Changes to a minibinder against archease

The target is archease from Candidatus Naiadarchaeales, possibly a single domain of it.

Target sequence: MTPYRPLEDISIADAAFEVIGKDLNEIFRDAALATFSEMVDIFAVGSSETREIKVEGEKLDDLLFKWLEQLIYLKDAEYLWFGKFDVNIQQKGKKYVLEATAYGEKITQDPKKMRTDVKAITRHMLKVEQFTFDDVEKKVRKGWRAIFVLDI

Starting binder: QLRFSSPRQRRILALLAFRIQIDEAAAAGNTEEGKQEVLKLFQKIYPVFKEAGDKEGIEELTSLFDSYEAQ

Predicted structure:
């Protein structure tokens, strides 16, 4: 039987985000920035490493899951932090196709950059939806939002 | 731990409306009418941020407007 570690050493906390933007490209980019902001000071991350990413899905919430899952995978498998993203999402028939470039660097032990680790994107509360709101002139506008929970 | 803020949400939505207005003006070809609609919305948002003491909102709004005018 393996002894348990103290709770402070186990990542049992969740981090939940709402990202609001004018289109899908913006909210998917900003969701990635929020995810990496948990792990690193993204303003301090260089661009010496780049990765091309392509994911697809019929539903936008599944597309967001696959997007963040791929980024977390690359962080774990290739020891990378990302701090900038170019995202393009297109609907092609029944599916959405995301193509992106992530810019970052190899993970370092620099305490000025380091924060906590993100273990996974979860499907808890996961949602991508359009919404309406009134601006200051009472004009009805449409925006996009994503809600997602990270296992940290 | 959810990361929502009601005052922050108001700033985000005001700035979102402004970014949408800029995109609409650009999609229409940056006509004089579109430029005036962008300016008009700026002039409506700015005093809301000022009365609320929202210095971050003022900085972001001004940066967006300056970038729009510089294009």
């Amino acid at each position: 039987m393996t002894p348990y570690r103290p709770l402070e050493d186990i990542s049992i906390a969740d981090a939940a985000f709402e990202v609001i933007g004018k289109d899908l490209n913006e909210i998917f980019r900003d969701a990635a920035l929020a995810t990496f902001s948990e792990m690193v000071d993204i303003f301090a991350v260089g661009s010496s490493e780049t990765r091309e990413i392509k994911v697809e899905g019929e539903k936008l919430d599944d597309l967001l899951f696959k997007w963040l899952e791929q980024l977390i995978y690359l962080k774990d498998a290739e020891y990378l932090w990302f701090g900038k993203f170019d995202v393009n999402i297109q609907q092609k028939g029944k599916k959405y196709v995301l193509e992106a470039t992530a810019y970052g660097e190899k993970i370092t032990q620099d305490p000025k950059k380091m924060r906590t680790d993100v273990k996974a994107i979860t499907r808890h509360m996961l949602k991508v939806e359009q919404f309406t709101f009134d601006d200051v002139e009472k004009k009805v506008r449409k925006g996009w939002r994503a809600i997602f929970v990270l296992d940290i | 731990q959810l990361r929502f803020s009601s005052p922050r949400q108001r700033r985000i939505l005001a700035l979102l409306a402004f970014r949408i207005q800029i995109d609409e003006a650009a999609a229409a070809g940056n006509t004089e009418e579109g430029k005036q609609e962008v300016l008009k919305l700026f002039q409506k948002i700015y005093p809301v941020f000022k009365e609320a003491g929202d210095k971050e909102g003022i900085e972001e709004l001004t940066s967006l407007f300056d970038s729009y005018e510089a294009q």

All structures and binding effects here come from computation, and none is a laboratory measurement.

Trial 1. The first change puts tryptophan in place of the binder's Asp23, a first-helix residue that forms a salt bridge with target Lys22. The variant badly underperforms its parent, the starting binder, in silico. It cannot be placed reliably on the target, probably because a bulky neutral ring cannot replace the charge pair.

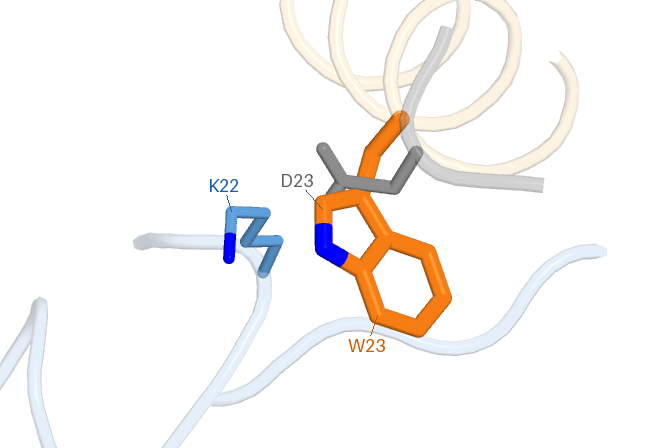
Tryptophan (orange) in place of Asp23 (gray), with target Lys22 (blue). Here and below, any dashes link polar atoms that lie close in one sampled model; the text counts only contacts that most of the models share.

Trial 2. The binder's N-terminal loop takes tyrosine in place of Leu2, leucine in place of Arg3 and asparagine in place of Phe4. The old residues touch target Ala16, Phe17 and Glu18 respectively, and Arg3 also pairs with target Glu38. The predicted effect is strongly negative. The binder shifts, and although Tyr2 hydrogen-bonds to target Glu18, positions 3 and 4 lose steady contact. Those losses may outweigh the new bond.

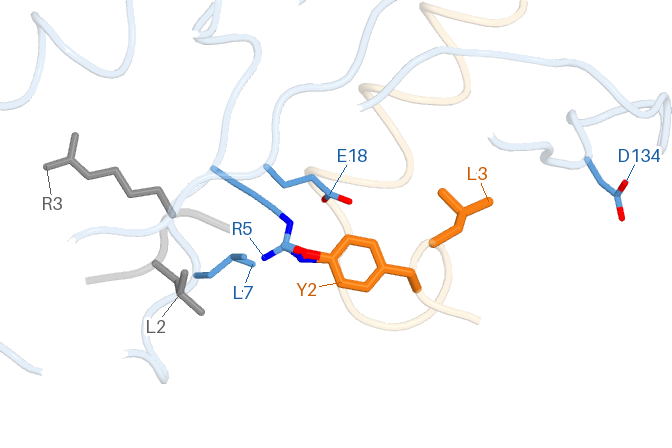
Tyrosine and leucine in place of Leu2 and Arg3, with target Glu18 and the parent overlaid on the new pose.

Trial 3. Tyrosine goes in place of Arg19, which reaches from the first helix to form a salt bridge with target Glu26. This comes out far behind in the prediction. Tyr19 lies against target Lys22 and hydrogen-bonds to target Glu26, but a neutral hydroxyl seems a poor substitute for a positive charge.

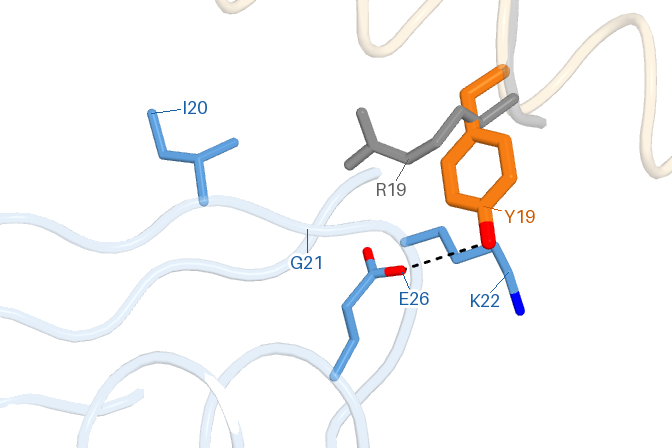
Tyrosine in place of Arg19, with target Lys22 and Glu26.

Trial 4. The first helix receives asparagine in place of Ala14, which has no consistent target contact. The change is predicted to be beneficial, and this design becomes the parent. Asn14 only grazes target Val136, but on the binder's second helix Lys40 gains a salt bridge with target Glu137 and Lys44 settles against target Val136. The benefit may therefore be indirect, through a better fit against this target loop.

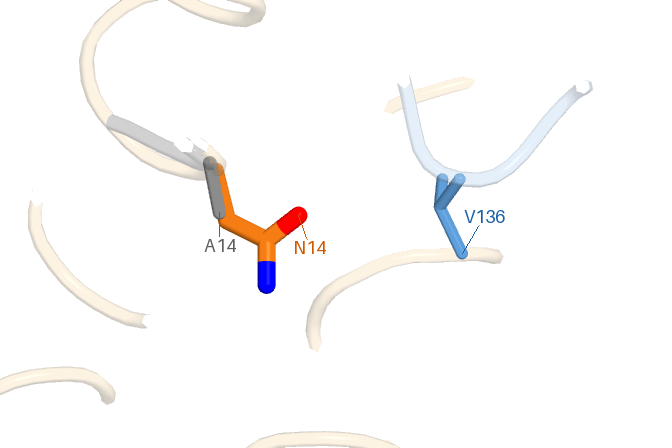
Asparagine in place of Ala14, with target Val136.

Trial 5. This trial combines glycine in place of Leu2, tyrosine in place of Arg19 and asparagine in place of the binder's Ile20. In the parent, these positions meet target Phe131, Glu26 and Arg141 respectively. The set is predicted to be severely damaging, and no dependable binding mode emerges. Tyr19 is already costly alone, and removing two hydrophobic side chains may add to the harm.

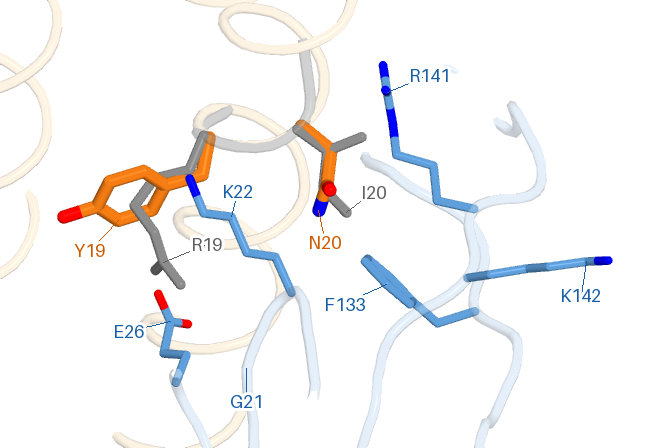
Tyrosine and asparagine in place of Arg19 and Ile20, overlaid on the parent's pose with target Glu26 and Arg141.

Trial 6. Glutamate goes in place of the binder's Ile20, which rests against target Arg141. The variant falls far behind in the prediction, and its position on the target is uncertain. An acid could in principle pair with arginine, but this spot seems to need nonpolar packing, and partly burying a charge is expensive.

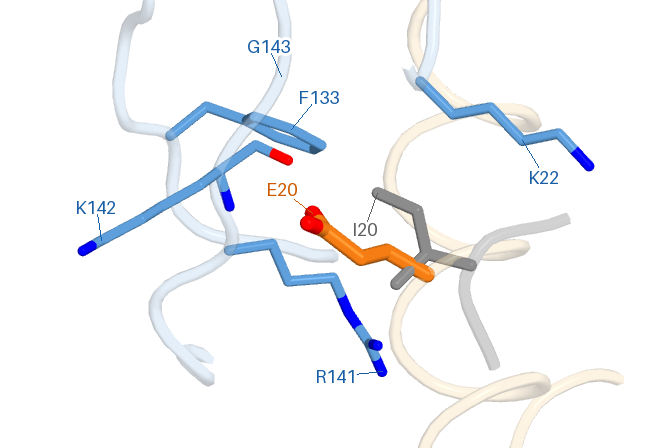
Glutamate in place of Ile20, overlaid on the parent's pose with target Phe133 and Arg141.

Trial 7. Lysine is tried in place of Arg19, the partner of target Glu26. The change is predicted to be neutral, so the parent stays. Lys19 keeps the salt bridge while the binder shifts, its N-terminal loop picking up contacts with target Asp14 and Ala16. Set beside the tyrosine result, this suggests that positive charge is what matters at position 19.

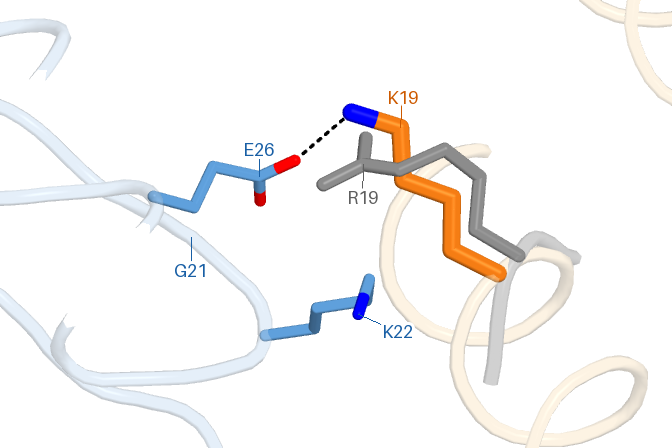
Lysine in place of Arg19, with target Lys22 and Glu26.

Trial 8. The first helix takes glutamate in place of Ala17, tyrosine in place of Arg19 and glutamate in place of Gln21. Ala17 sits against target Phe133, Arg19 pairs with target Glu26, and Gln21 hydrogen-bonds to target Arg141. The predicted effect is sharply negative, with no trustworthy placement. Tyr19 could account for that by itself, so neither glutamate can be judged here.

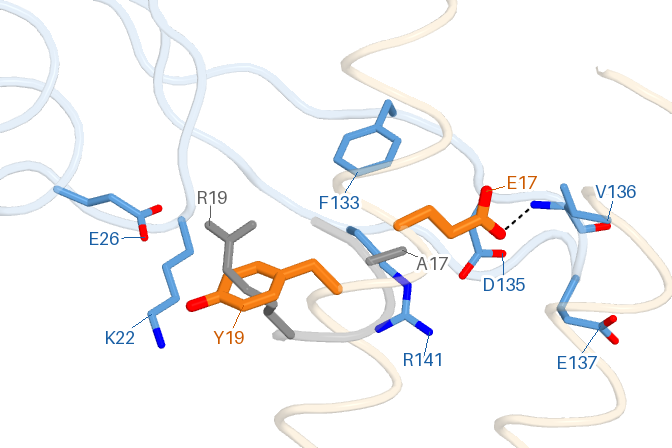
Glutamate and tyrosine in place of Ala17 and Arg19, with target Phe133 and Glu26.

Trial 9. The changes are aspartate in place of Ala17, glutamine in place of Arg19 and tryptophan in place of Asp23, whose target partners are Phe133, Glu26 and Lys22. The design underperforms by a wide margin in silico and finds no clear pose. Removing two salt-bridging residues is a likely cause, and Trp23 is already harmful alone.

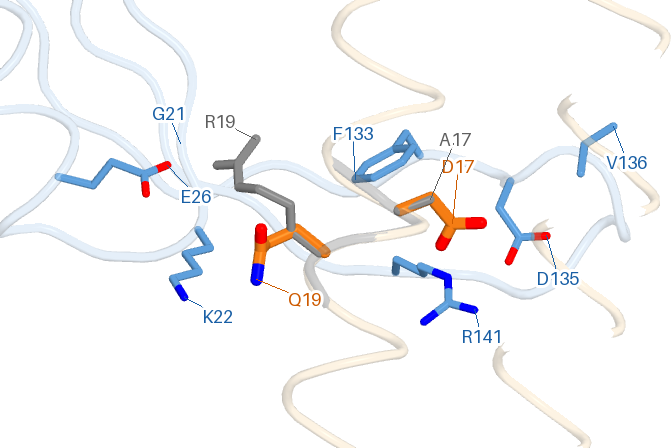
Aspartate and glutamine in place of Ala17 and Arg19, overlaid on the parent's pose with target Phe133 and Glu26.

Trial 10. Histidine goes in place of Gln1, methionine in place of Gln9 on the first helix, and asparagine in place of Gln43 on the second. Only Gln1 has steady target contacts, touching Thr132 and hydrogen-bonding to Asp134. The variant outperforms the parent in silico and replaces it. His1 hydrogen-bonds to target Thr132 and leans on target Phe133, Met9 reaches target Ile20, and Asn43 makes no lasting contact. The terminal hydrogen bonding and added hydrophobic packing are both plausible contributors, though neither is tested alone.

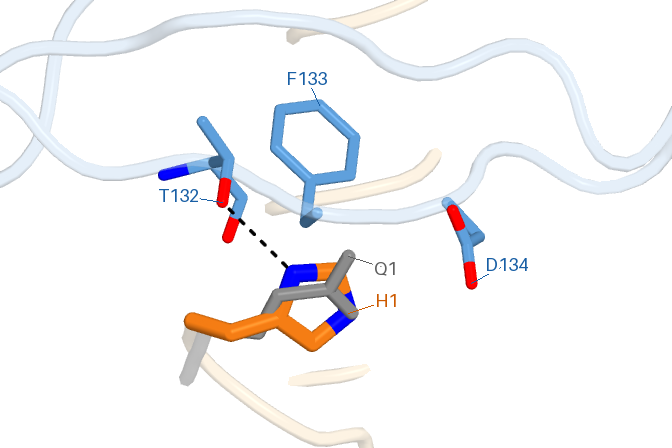
Histidine in place of Gln1, with target Thr132, Phe133 and Asp134.

Trial 11. Valine goes in place of Leu13, a first-helix residue lying across target Phe131 and Phe133. The change is predicted to be deleterious. Val13 reaches only Phe133, and binder Leu2 loses a backbone hydrogen bond with target Thr132. Valine is apparently too short to cover both rings.

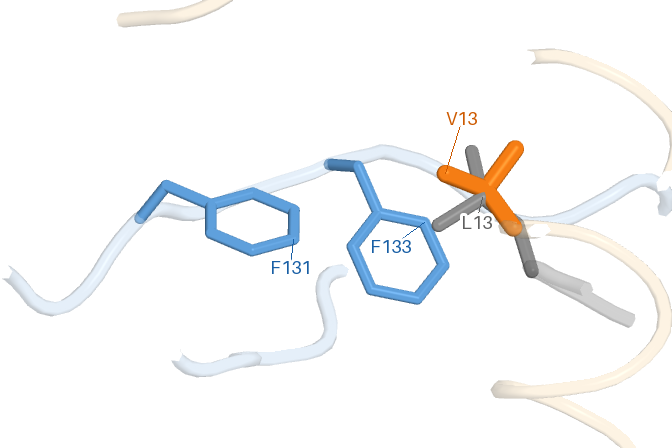
Valine in place of Leu13, with target Phe131 and Phe133.

Trial 12. The second helix receives methionine in place of Ile45, which just brushes target Val136. The predicted effect is strongly negative, and the binder has no reliable placement. So slight a contact does not explain a loss this large.

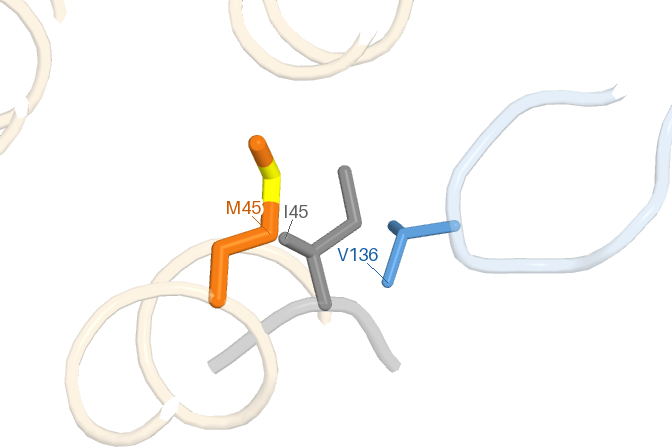
Methionine in place of Ile45, with target Val136.

Trial 13. This trial puts lysine in place of Leu13, serine in place of Asp23 and glutamate in place of Lys44. Leu13 covers target Phe131 and Phe133, Asp23 pairs with target Lys22, and Lys44 lies along target Val136 and Glu137. The combination is predicted to be highly damaging, leaving the pose unresolved. A charge on the aromatic patch, a lost salt bridge and repulsion from target Glu137 could each contribute.

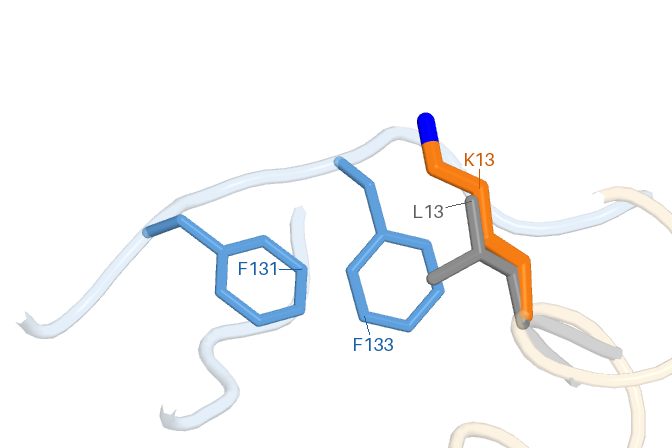
Lysine in place of Leu13, overlaid on the parent's pose with target Phe131 and Phe133.

Trial 14. Phenylalanine goes in place of Lys40, which touches target Glu137 and forms a salt bridge with it. The design comes out far behind in the prediction, without a convincing pose. An aromatic ring probably suits this acidic neighbor poorly. The lost bridge may not be the whole reason, since the starting binder docks without it.

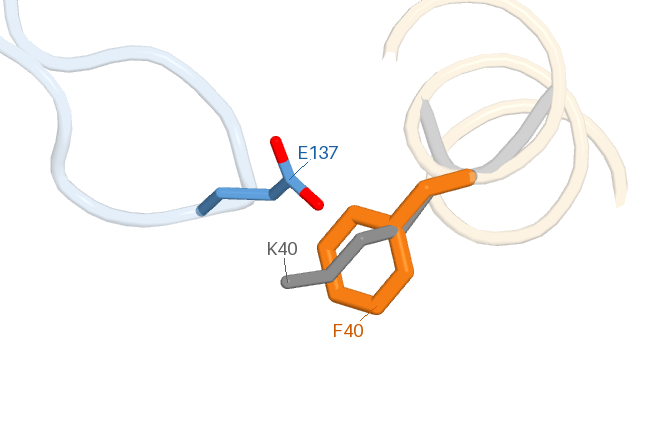
Phenylalanine in place of Lys40, overlaid on the parent's pose with target Glu137.

Trial 15. The binder takes phenylalanine in place of Leu2, glutamate in place of Lys40 and alanine in place of Leu41. Leu2 touches target Phe131 and Arg145 and bonds through its backbone to target Thr132, while the other two meet target Glu137. The variant heavily underperforms in silico and cannot be positioned with confidence. Repulsion and lost packing at Glu137 are plausible causes, as is crowding at position 2.

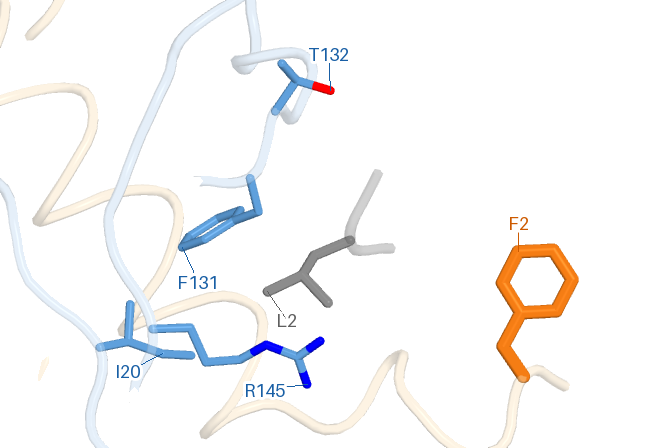
Phenylalanine in place of Leu2, overlaid on the parent's pose with target Phe131, Thr132 and Arg145.

Trial 16. Tyrosine goes in place of His1, threonine in place of Leu2 and asparagine in place of Leu41. His1 and Leu2 hold the target strand from Phe131 to Phe133, and Leu41 touches target Glu137. The predicted effect is large and negative. The binder shifts, Tyr1 merely skims target Glu18, Thr2 loses steady contact, and Asn41 hardly reaches the target loop. Binder Gln21 and Glu24 also lose bonds to target Arg141 and Lys139 respectively, suggesting that the replaced residues help seat the whole binder.

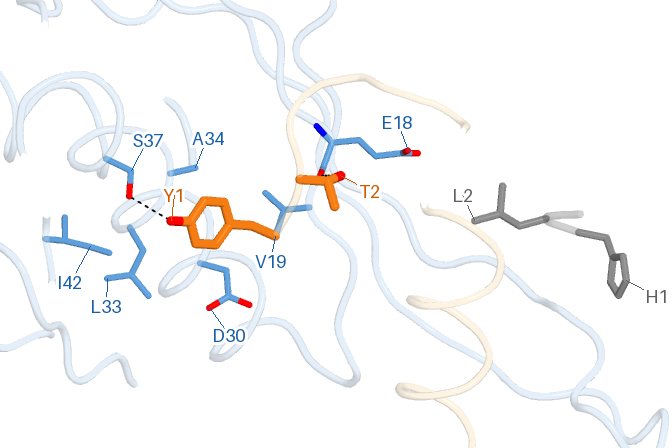
Tyrosine and threonine in place of His1 and Leu2, with target Glu18 and the parent overlaid on the new pose.

Trial 17. The binder receives aspartate in place of Ser5, leucine in place of Ile20 and glutamate in place of Gln21. Ser5, in the loop, has no steady contact, while Ile20 touches target Arg141 and Gln21 hydrogen-bonds to it. The set is predicted to be advantageous and is kept. Asp5 gains no contact, Leu20 preserves the packing, and Glu21 forms salt bridges with target Lys139 and Arg141, although binder Lys40 loses its bridge to target Glu137. The new charge pairs may explain the gain, but no trial isolates them.

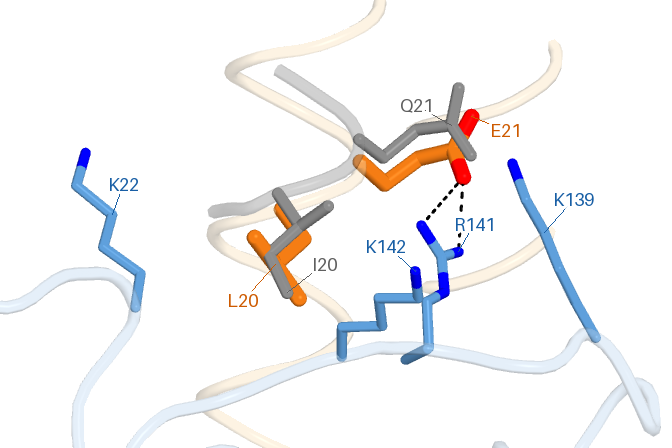
Leucine and glutamate in place of Ile20 and Gln21, with target Lys139 and Arg141.

The best design carries the changes from trials 4, 10 and 17 and comes out far ahead of the start in the prediction.

Final binder: HLRFDSPRMRRILNLLAFRLEIDEAAAAGNTEEGKQEVLKLFNKIYPVFKEAGDKEGIEELTSLFDSYEAQ

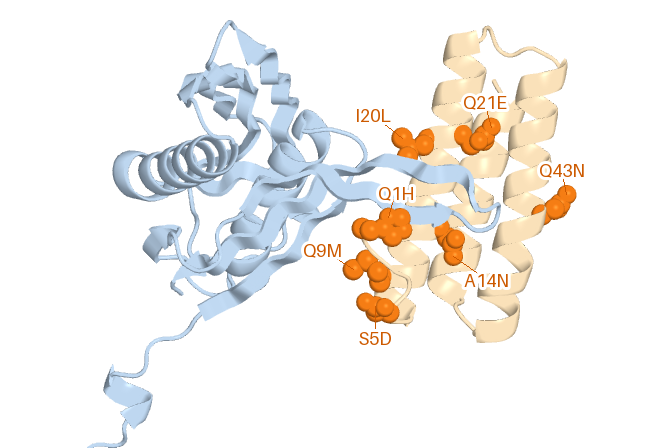
The final complex, with the target pale blue, the binder pale orange and the changed side chains as orange spheres.

The predictions favor a first helix with a nonpolar face: Met9 and Ile12 on target Ile20, Leu13 spanning target Phe131 and Phe133, Leu16 and Ala17 against target Phe133, and leucine or isoleucine at position 20 against target Arg141. Around that face they favor complementary charges, with Arg8 for target Glu18, arginine or lysine at 19 for target Glu26, Asp23 for target Lys22, and Glu21 and Glu24 for target Lys139 and Arg141. In the modelled complex, His1 and Leu2 hold the strand around target Thr132, while Lys40, Leu41 and Lys44 line the loop at target Glu137.

The single changes argue against shortening Leu13, putting an acid at 20, replacing the charges at 19, 23 or 40 with aromatic rings, or using methionine at 45. Less directly, the combined changes warn against disturbing Leu2 and Leu41 or placing acids at 40 and 44.